# Editing a minibinder against a pentapeptide repeat-containing protein from Aeromonas

Target: MEGEHFSECHFIGCDFSWLDLGESRFVDCSFYDRESEQSCLMQGCDLREASFLRCDLTMVDCSRSQCLGLELRDCQAVGINFAHASFANRITAKSYFCEAHLTGNNFSYASFEGCLLEKCELSGNRWQGANLFGASLAGSDLSGSEFGQIDWSSFSLQG

Starting binder: MLRFLPKFIIRRRFSGGRRVYVFVFELSPDEDLVVIIRRRGRRLSIKTFTVPPSELLKEIGEIL

Computed backbone of the complex, before any changes:
């Protein structure tokens, strides 16, 4: 299904939860409103094949969303919540393919709790203070990423 | 006077100073009210319509 295209939009306290945003494109959009200090909700959203380019996703709640093929490029995503979101296409118990491209983003204080982000494109991200408890990043391209204030024992890097 | 908050507030600025504001209010579980305000200088136009929630994003995307 062809998604919608939004450019230069400012979404204020919008509740997208459980909606189908699959294949939608957001370019130069903001989902965080500084004046009201409100962010948007995208809990349980279908975000498969969606793309966000140069968006402000600060503190957006994307928990439990379907994120296969999701692309985030050059986004401000401080405090974004991807807890228990699905990034991988599981074929068998030991075989899956991650199609997500999360590159150039500021994920400081984001949550990726419980996320399987193995063999993904994760280059150029800032991970300072991120919650990776129960996650796996094994085999992923982390080149150019910055880490700090991370509990290295809480997640897997081994492939 | 409406007594509940809109579920969506969207603003977009276009080149040339034109502005579009979209407000969405839930009227019922299967009906949303959409209010579109277009501003160009001192001129305002307001359009309203209702849609089912499943069609909301498509309709807003065609406007923005």
């Amino acid at each position: 299904m062809e998604g919608e295209h939004f450019s230069e939009c400012h979404f204020i306290g919008c509740d997208f939860s459980w909606l189908d945003l699959g294949e939608s494109r957001f370019v130069d959009c903001s989902f965080y409103d500084r004046e009201s200090e409100q962010s948007c909700l995208m809990q349980g959203c279908d975000l498969r094949e969606a793309s966000f380019l140069r968006c402000d996703l600060t503190m957006v709640d994307c928990s439990r969303s379907q994120c296969l093929g999701l692309e985030l490029r050059d986004c401000q995503a401080v405090g974004i919540n991807f807890a228990h979101a699905s990034f991988a296409n599981r074929i068998t118990a030991k075989s899956y393919f991650c199609e997500a491209h999360l590159t150039g983003n500021n994920f400081s204080y984001a949550s990726f709790e419980g996320c399987l982000l193995e063999k993904c494109e994760l280059s150029g991200n800032r991970w300072q203070g991120a919650n990776l408890f129960g996650a796996s990043l094994a085999g992923s391209d982390l080149s150019g990423s910055e880490f700090g204030q991370i509990d290295w024992s809480s997640f897997s890097l081994q492939g | 006077m409406l007594r509940f908050l809109p579920k969506f507030i969207i603003r977009r600025r276009f080149s040339g100073g034109r502005r579009v504001y979209v407000f969405v209010f839930e009227l019922s579980p299967d009906e949303d009210l959409v209010v579109i305000i277009r501003r160009r200088g001192r001129r305002l136009s307001i359009k309203t319509f209702t849609v089912p929630p499943s069609e909301l994003l498509k309709e807003i995307g065609e406007i923005l």

All structures and binding outcomes here are computed predictions, not measurements.

## Variant 1: Arg12Lys

Arg12, in the binder's first strand, hydrogen-bonds to the backbone of target Ser7 and rests against Cys9. How does lysine compare?

Result: Predicted affinity is higher, and this becomes the working design. Lysine keeps the positive charge and the same contacts, so these do not explain the gain.

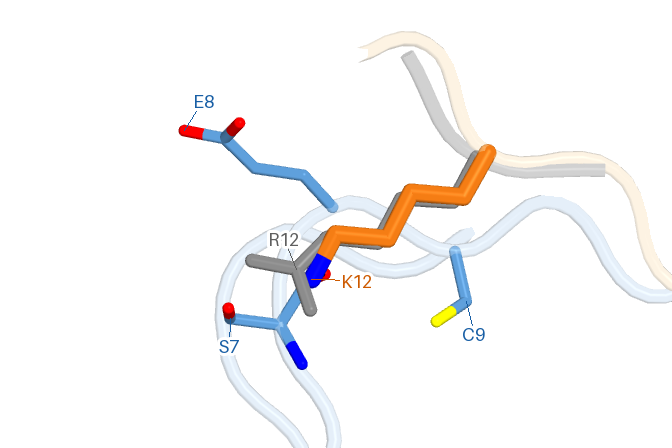
Arg12Lys beside target Ser7, Glu8 and Cys9, with the old side chain gray, the new one orange and target residues blue. Each close-up shows one of several predicted models, with close polar atoms joined by dashes; the text follows the consensus of the predictions, so the two can differ.

## Variant 2: Ile9Leu/Leu57Thr

Binder Ile9 lies against target Ile12, their backbones hydrogen-bonded, while Leu57 in the binder's helix touches target Leu21. What follows from changing both?

Result: The variant ranks far worse, with no reliable placement on the target. Small, polar threonine may suit the hydrophobic patch poorly, though either edit could be responsible.

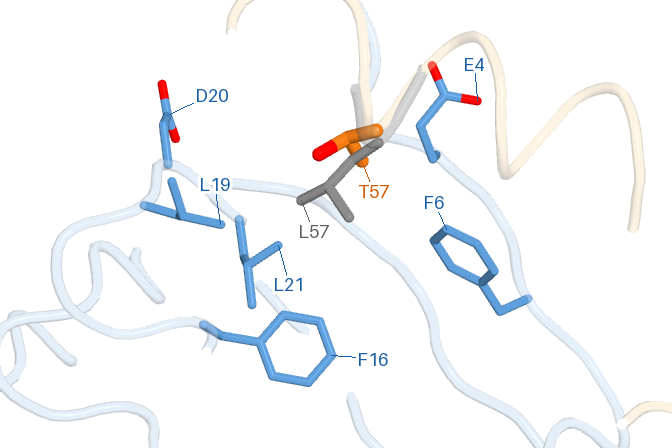
Leu57Thr near target Phe16, Leu19 and Leu21.

## Variant 3: Lys58Arg

The binder's helical Lys58 leans on target Glu4. Does the choice of basic residue matter?

Result: Predicted binding is about the same, so Lys58 stays. Arginine also meets Glu4, suggesting that either long, positive side chain suits this acidic neighbor.

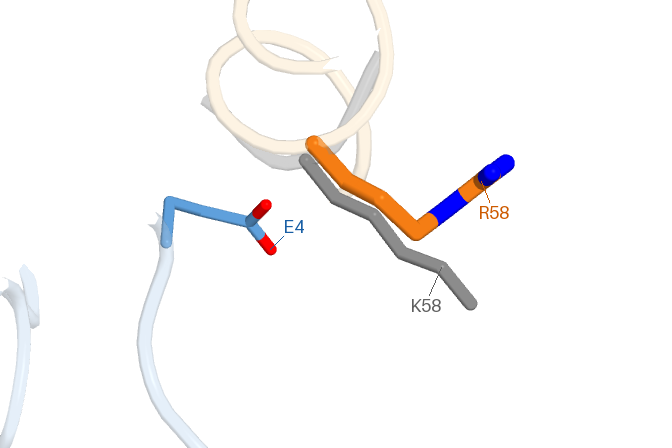
Lys58Arg beside target Glu4.

## Variant 4: Arg11His/Gly61Ser

Binder Arg11 pairs backbones with target His10 and packs against it; helical Gly61 only grazes target Glu4, His5 and Phe6. What do histidine and serine bring?

Result: The ranking hardly moves, and neither edit is kept. His11 retains only the backbone bond, while Ser61 hydrogen-bonds to target Glu4 and contacts Phe6. A loss and a gain may cancel.

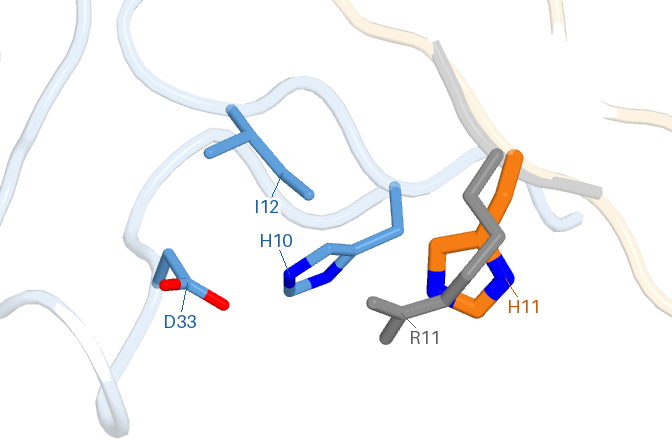
Arg11His near target His10, Ile12 and Asp33.

## Variant 5: Arg11Asn

Can short, neutral asparagine stand in for binder Arg11 against target His10?

Result: This variant is predicted to bind more weakly. Both backbone bonding and packing with His10 persist, leaving the decline unexplained by contacts.

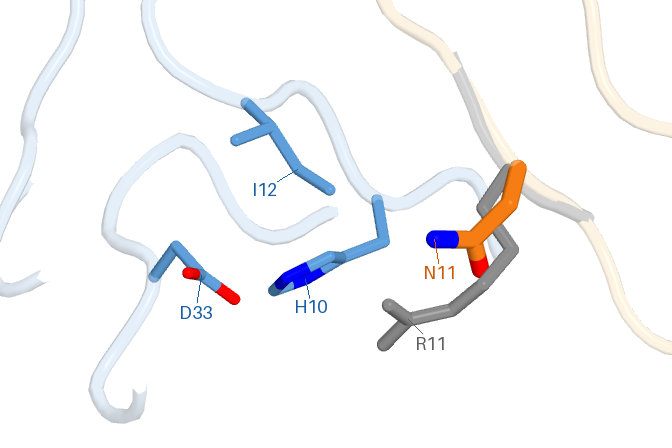
Arg11Asn near target His10, Ile12 and Asp33.

## Variant 6: Arg11Leu/Lys12Arg

Binder Arg11 sits against target His10, and Lys12 touches target Ser7 and Cys9. What happens with leucine at 11 and arginine restored at 12?

Result: Predicted affinity is lower. Leu11 keeps its backbone bond but stops packing against His10; Arg12 adds packing with Ser7. Reversing the first edit could itself account for the drop.

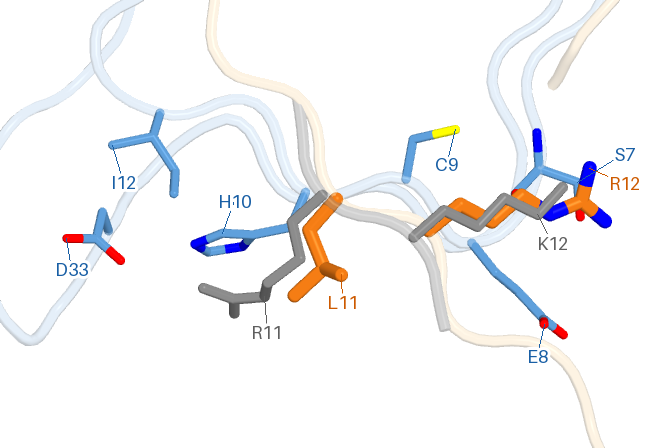
Arg11Leu and Lys12Arg along target Ser7 to His10.

## Variant 7: Ile9Lys/Gly61Ala

Binder Ile9 pairs with target Ile12, and Gly61 scarcely reaches the target. How do lysine and alanine fare?

Result: Together they are predicted to boost binding, and both enter the working design. Lys9 preserves the Ile12 contacts, while Ala61 settles against target Glu4 and Phe6. Its methyl may fill a gap and steady the helix, but neither edit is tested alone.

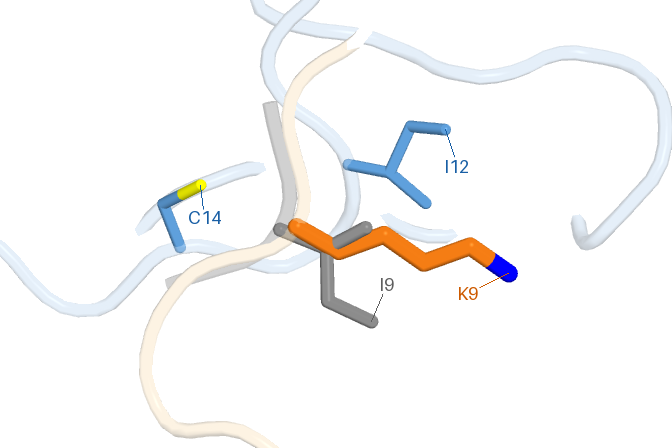
Ile9Lys near target Ile12 and Cys14.

## Variant 8: Arg13Pro/Leu57Phe

Binder Arg13, in the first strand, brushes target Glu8; Leu57 contacts target Leu19 and Leu21. What is the effect of proline and phenylalanine?

Result: The pair ranks far worse, without a dependable pose. Proline lacks a backbone NH and may distort the strand, while phenylalanine may crowd the helix's contact.

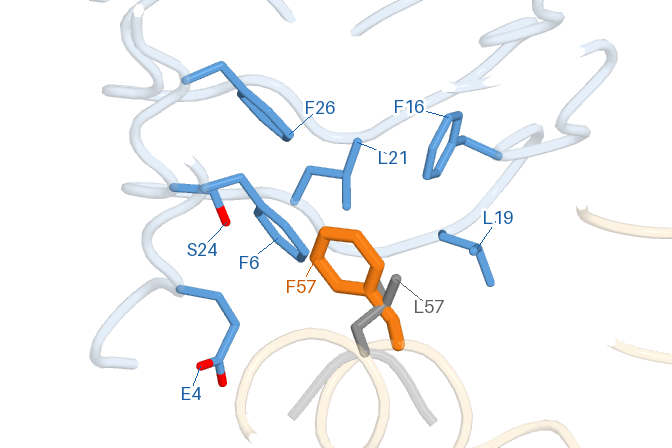
Leu57Phe near target Phe16, Leu19 and Leu21.

## Variant 9: Lys9Glu/Leu57Gln

Binder Lys9 lies along target Ile12, and Leu57 against target Leu19 and Leu21. How do glutamate and glutamine compare?

Result: Predicted affinity is much lower, and the binder's position is uncertain. Plausibly, the acidic target disfavors added negative charge, or its leucines disfavor a polar partner.

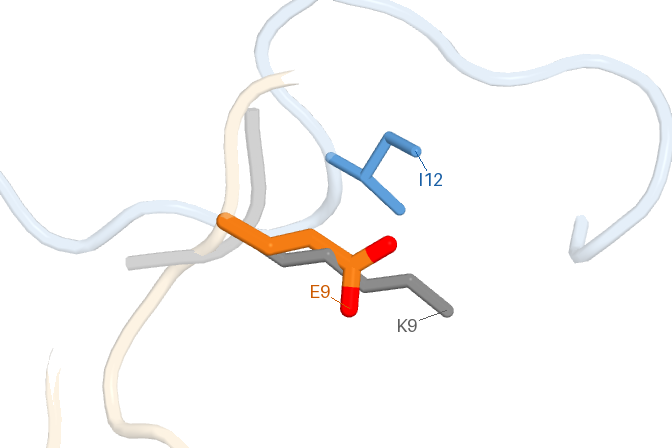
Lys9Glu beside target Ile12, with the variant laid onto the earlier design's pose.

## Variant 10: Ile10Val/Lys12Glu

Binder Ile10 contacts target Phe11; Lys12 bonds to the backbone of target Ser7 and now touches Glu8. What comes of shortening one and reversing the other's charge?

Result: The variant is predicted to bind much more weakly, with no trustworthy pose. Glutamate cannot donate lysine's hydrogen bond and may repel Glu8; valine may also cover Phe11 less well.

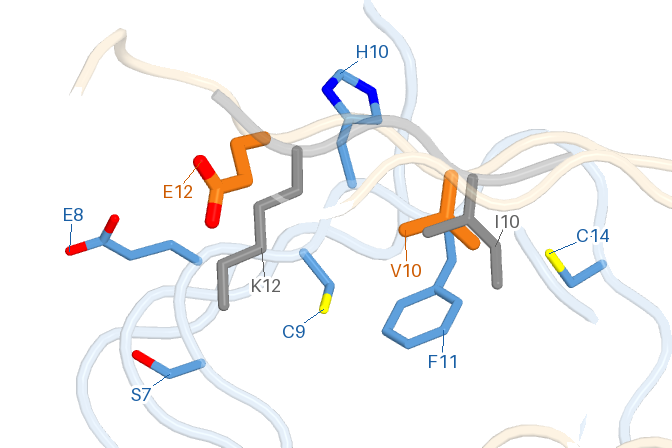
Ile10Val and Lys12Glu near target Ser7, Glu8 and Phe11.

## Variant 11: Lys9Gln/Ile60Leu

Binder Lys9 pairs with target Ile12, while helical Ile60 hardly touches target Phe6. What changes with glutamine and leucine?

Result: Predicted affinity rises, and the working design takes both. Gln9 holds the same contacts, and Leu60 now packs against Phe6. Leucine's different branching may reach the ring better, although its share of the gain is unknown.

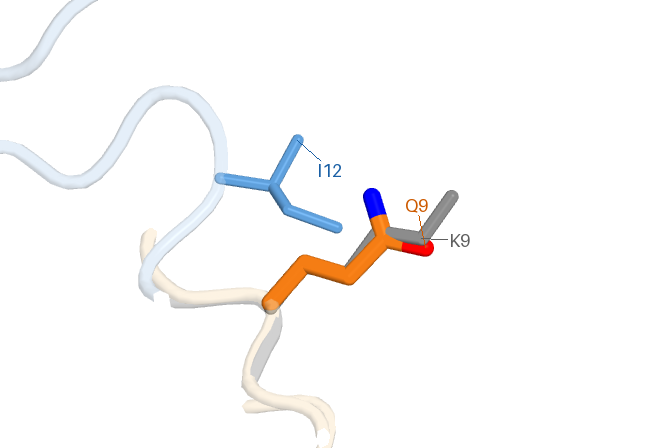
Lys9Gln beside target Ile12.

## Variant 12: Arg19Ile/Leu57Phe

Arg19, in the binder's second strand, has no consistent target contact; Leu57 touches target Leu21. How does this more hydrophobic pair perform?

Result: It ranks far worse. Ile19 remains off the interface, while Phe57 spreads across target Met1, Phe16, Leu19 and Leu21. The ring may displace the helix, or Ile19 may unsettle the binder's fold.

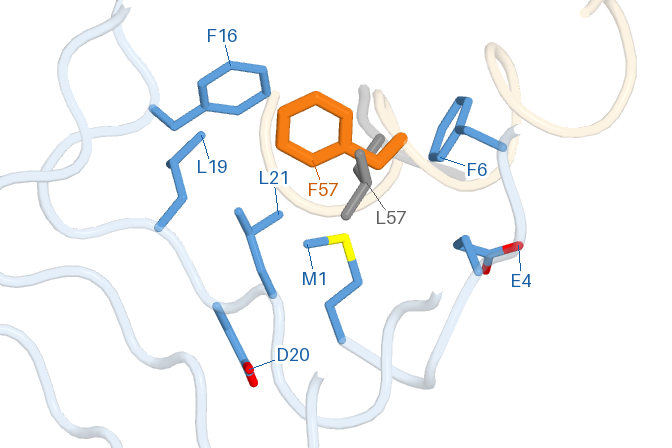
Leu57Phe near target Met1, Phe16, Leu19 and Leu21.

## Variant 13: Lys7Arg/Leu57Phe

Lys7, in the binder's first strand, shares a backbone hydrogen bond with target Asp15, and Leu57 meets target Leu21. What if arginine accompanies the phenylalanine?

Result: The combination is predicted to diminish binding. Phe57 reaches target Phe16, Leu19 and Leu21, but Arg7 loses the backbone bond and only skims Cys14 and Asp15. Perhaps the bulkier ring shifts the strand.

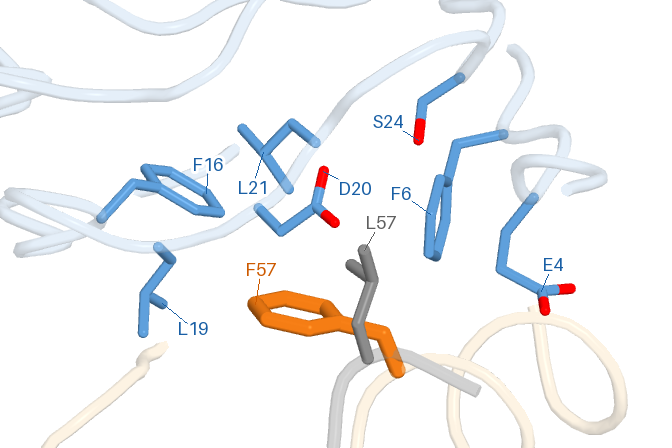
Leu57Phe beside target Phe16, Leu19 and Leu21.

## Variant 14: Gln9Trp/Lys58Phe

Binder Gln9 rests on target Ile12, and Lys58 on target Glu4. How do aromatics fare here?

Result: Predicted affinity falls sharply, and no convincing pose emerges. Tryptophan may be too bulky, or phenylalanine may forfeit a useful attraction to Glu4.

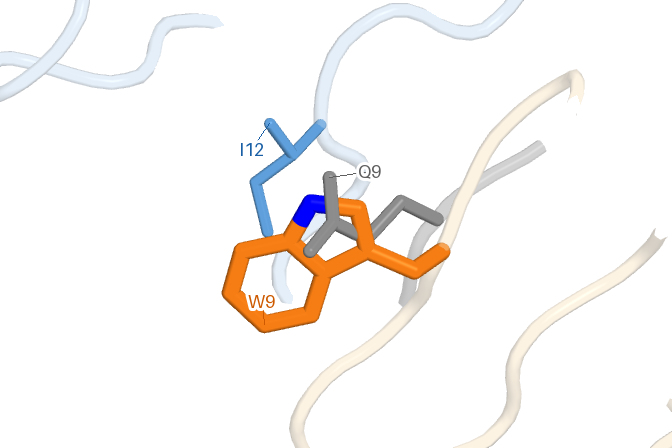
Gln9Trp beside target Ile12.

## Variant 15: Leu57Phe/Lys58Arg

Binder Leu57 and Lys58 touch target Leu21 and Glu4, respectively. What does enlarging both do?

Result: The variant ranks worse. Arg58 still meets Glu4, and Phe57 adds target Phe16 and Leu19. Since Lys58Arg alone made little difference earlier, phenylalanine is the likelier cause: broader contact need not mean better fit.

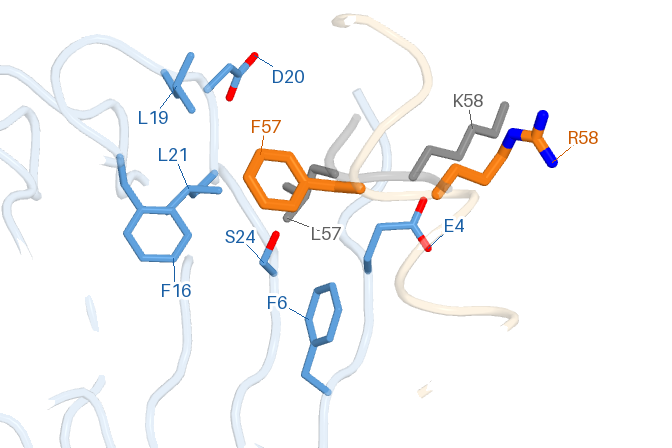
Leu57Phe and Lys58Arg near target Glu4, Phe16, Leu19 and Leu21.

## Variant 16: Phe8Met/Leu60Phe

Phe8, in the binder's first strand, covers target Cys14, Asp15 and Phe16; Leu60 contacts target Phe6. What happens with methionine at 8 and a ring at 60?

Result: Binding is predicted to weaken. Met8 trades target Asp15 for Leu19, and Phe60 stays on Phe6. Binder Lys58 loses target Glu4 and binder Leu64 loses Phe6, suggesting a displaced helix.

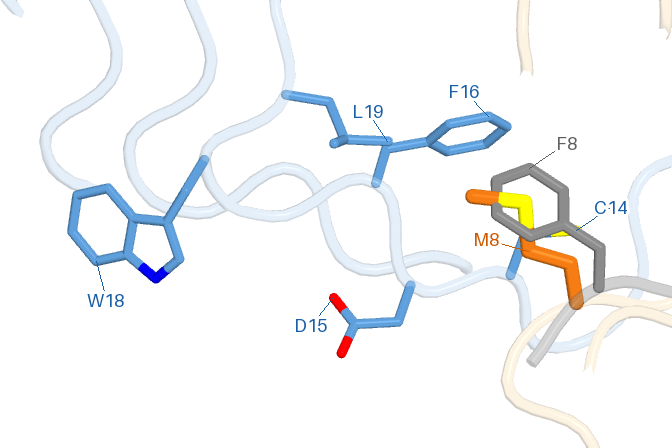
Phe8Met near target Cys14, Asp15, Phe16 and Leu19.

## Variant 17: Lys7Arg/Asp32Phe

Binder Lys7 pairs backbones with target Asp15; Asp32, in the binder's third strand, makes no lasting target contact. What do arginine and phenylalanine do here?

Result: This variant is predicted to bind more tightly and becomes the working design. Arg7 keeps the backbone pairing, forms a salt bridge with Asp15 and hydrogen-bonds to the backbones of target Asp15 and Ser17. That network probably helps, though Phe32, still off the interface, removes a negative charge and may contribute.

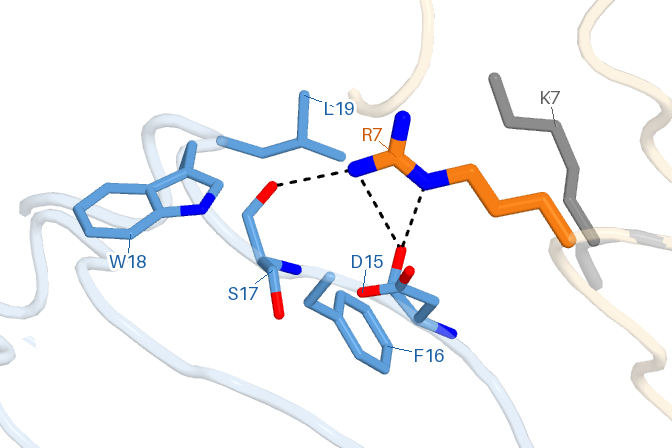
Lys7Arg beside target Asp15, Phe16 and Ser17.

## Variant 18: Ala61Tyr

Binder Ala61 nestles against target Glu4 and Phe6. How does tyrosine compare?

Result: Predicted affinity is lower, so alanine stays. Tyr61 additionally touches target His5, but its ring is probably too large for a spot that accommodates alanine or serine.

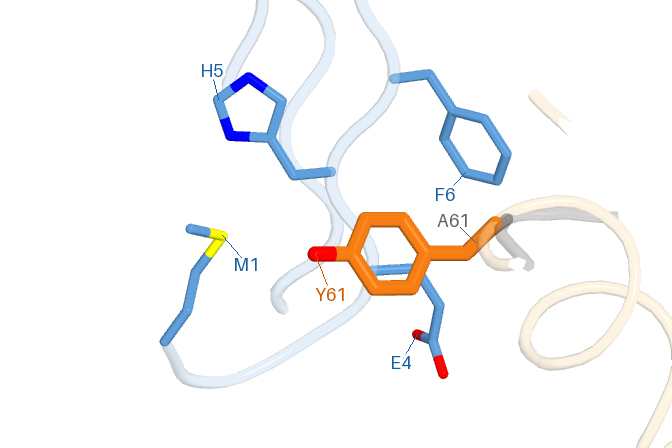
Ala61Tyr near target Glu4, His5 and Phe6.

## The final design and what this target wants

Variant 17 is the best overall, ranking far better than the start with a confidently predicted interface. It carries Lys7Arg, Ile9Gln, Arg12Lys, Asp32Phe, Ile60Leu and Gly61Ala.

Final binder: MLRFLPRFQIRKRFSGGRRVYVFVFELSPDEFLVVIIRRRGRRLSIKTFTVPPSELLKELAEIL

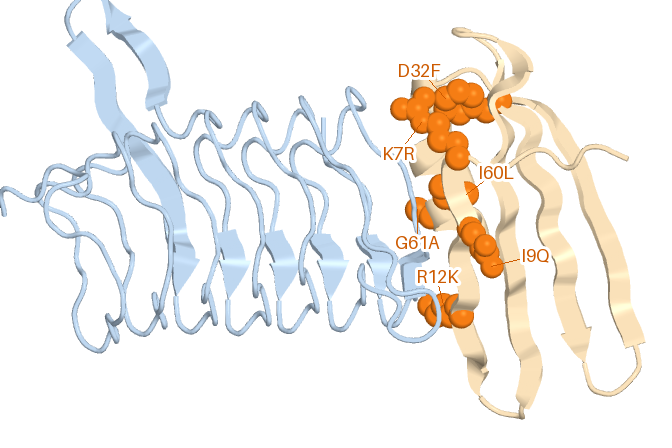
The final complex, with the target pale blue, the binder pale orange and side chains that differ from the start as orange spheres.

The predictions favor a binder strand whose positions 7, 9 and 11 pair backbones with target Asp15, Ile12 and His10. Basic side chains suit it: Arg7 for target Asp15, Arg11 against His10 and Lys12 for the Ser7 backbone. Binder Phe8 and Ile10 supply hydrophobic packing on target Phe16 and Phe11, while position 9 accepts isoleucine, lysine or glutamine.

On the binder's helix, they favor Leu57 against target Leu21, lysine or arginine at 58 beside Glu4, and Leu60 and a small residue at 61 against Phe6, which the terminal Leu64 also contacts.

The clearest things to avoid are asparagine at binder position 11, tyrosine at 61 and, by repeated association, phenylalanine at 57. Glutamate or proline in the first strand, tryptophan at 9, polar residues at 57 and phenylalanine at 58 or 60 also look unfavorable, though each appears only alongside another edit.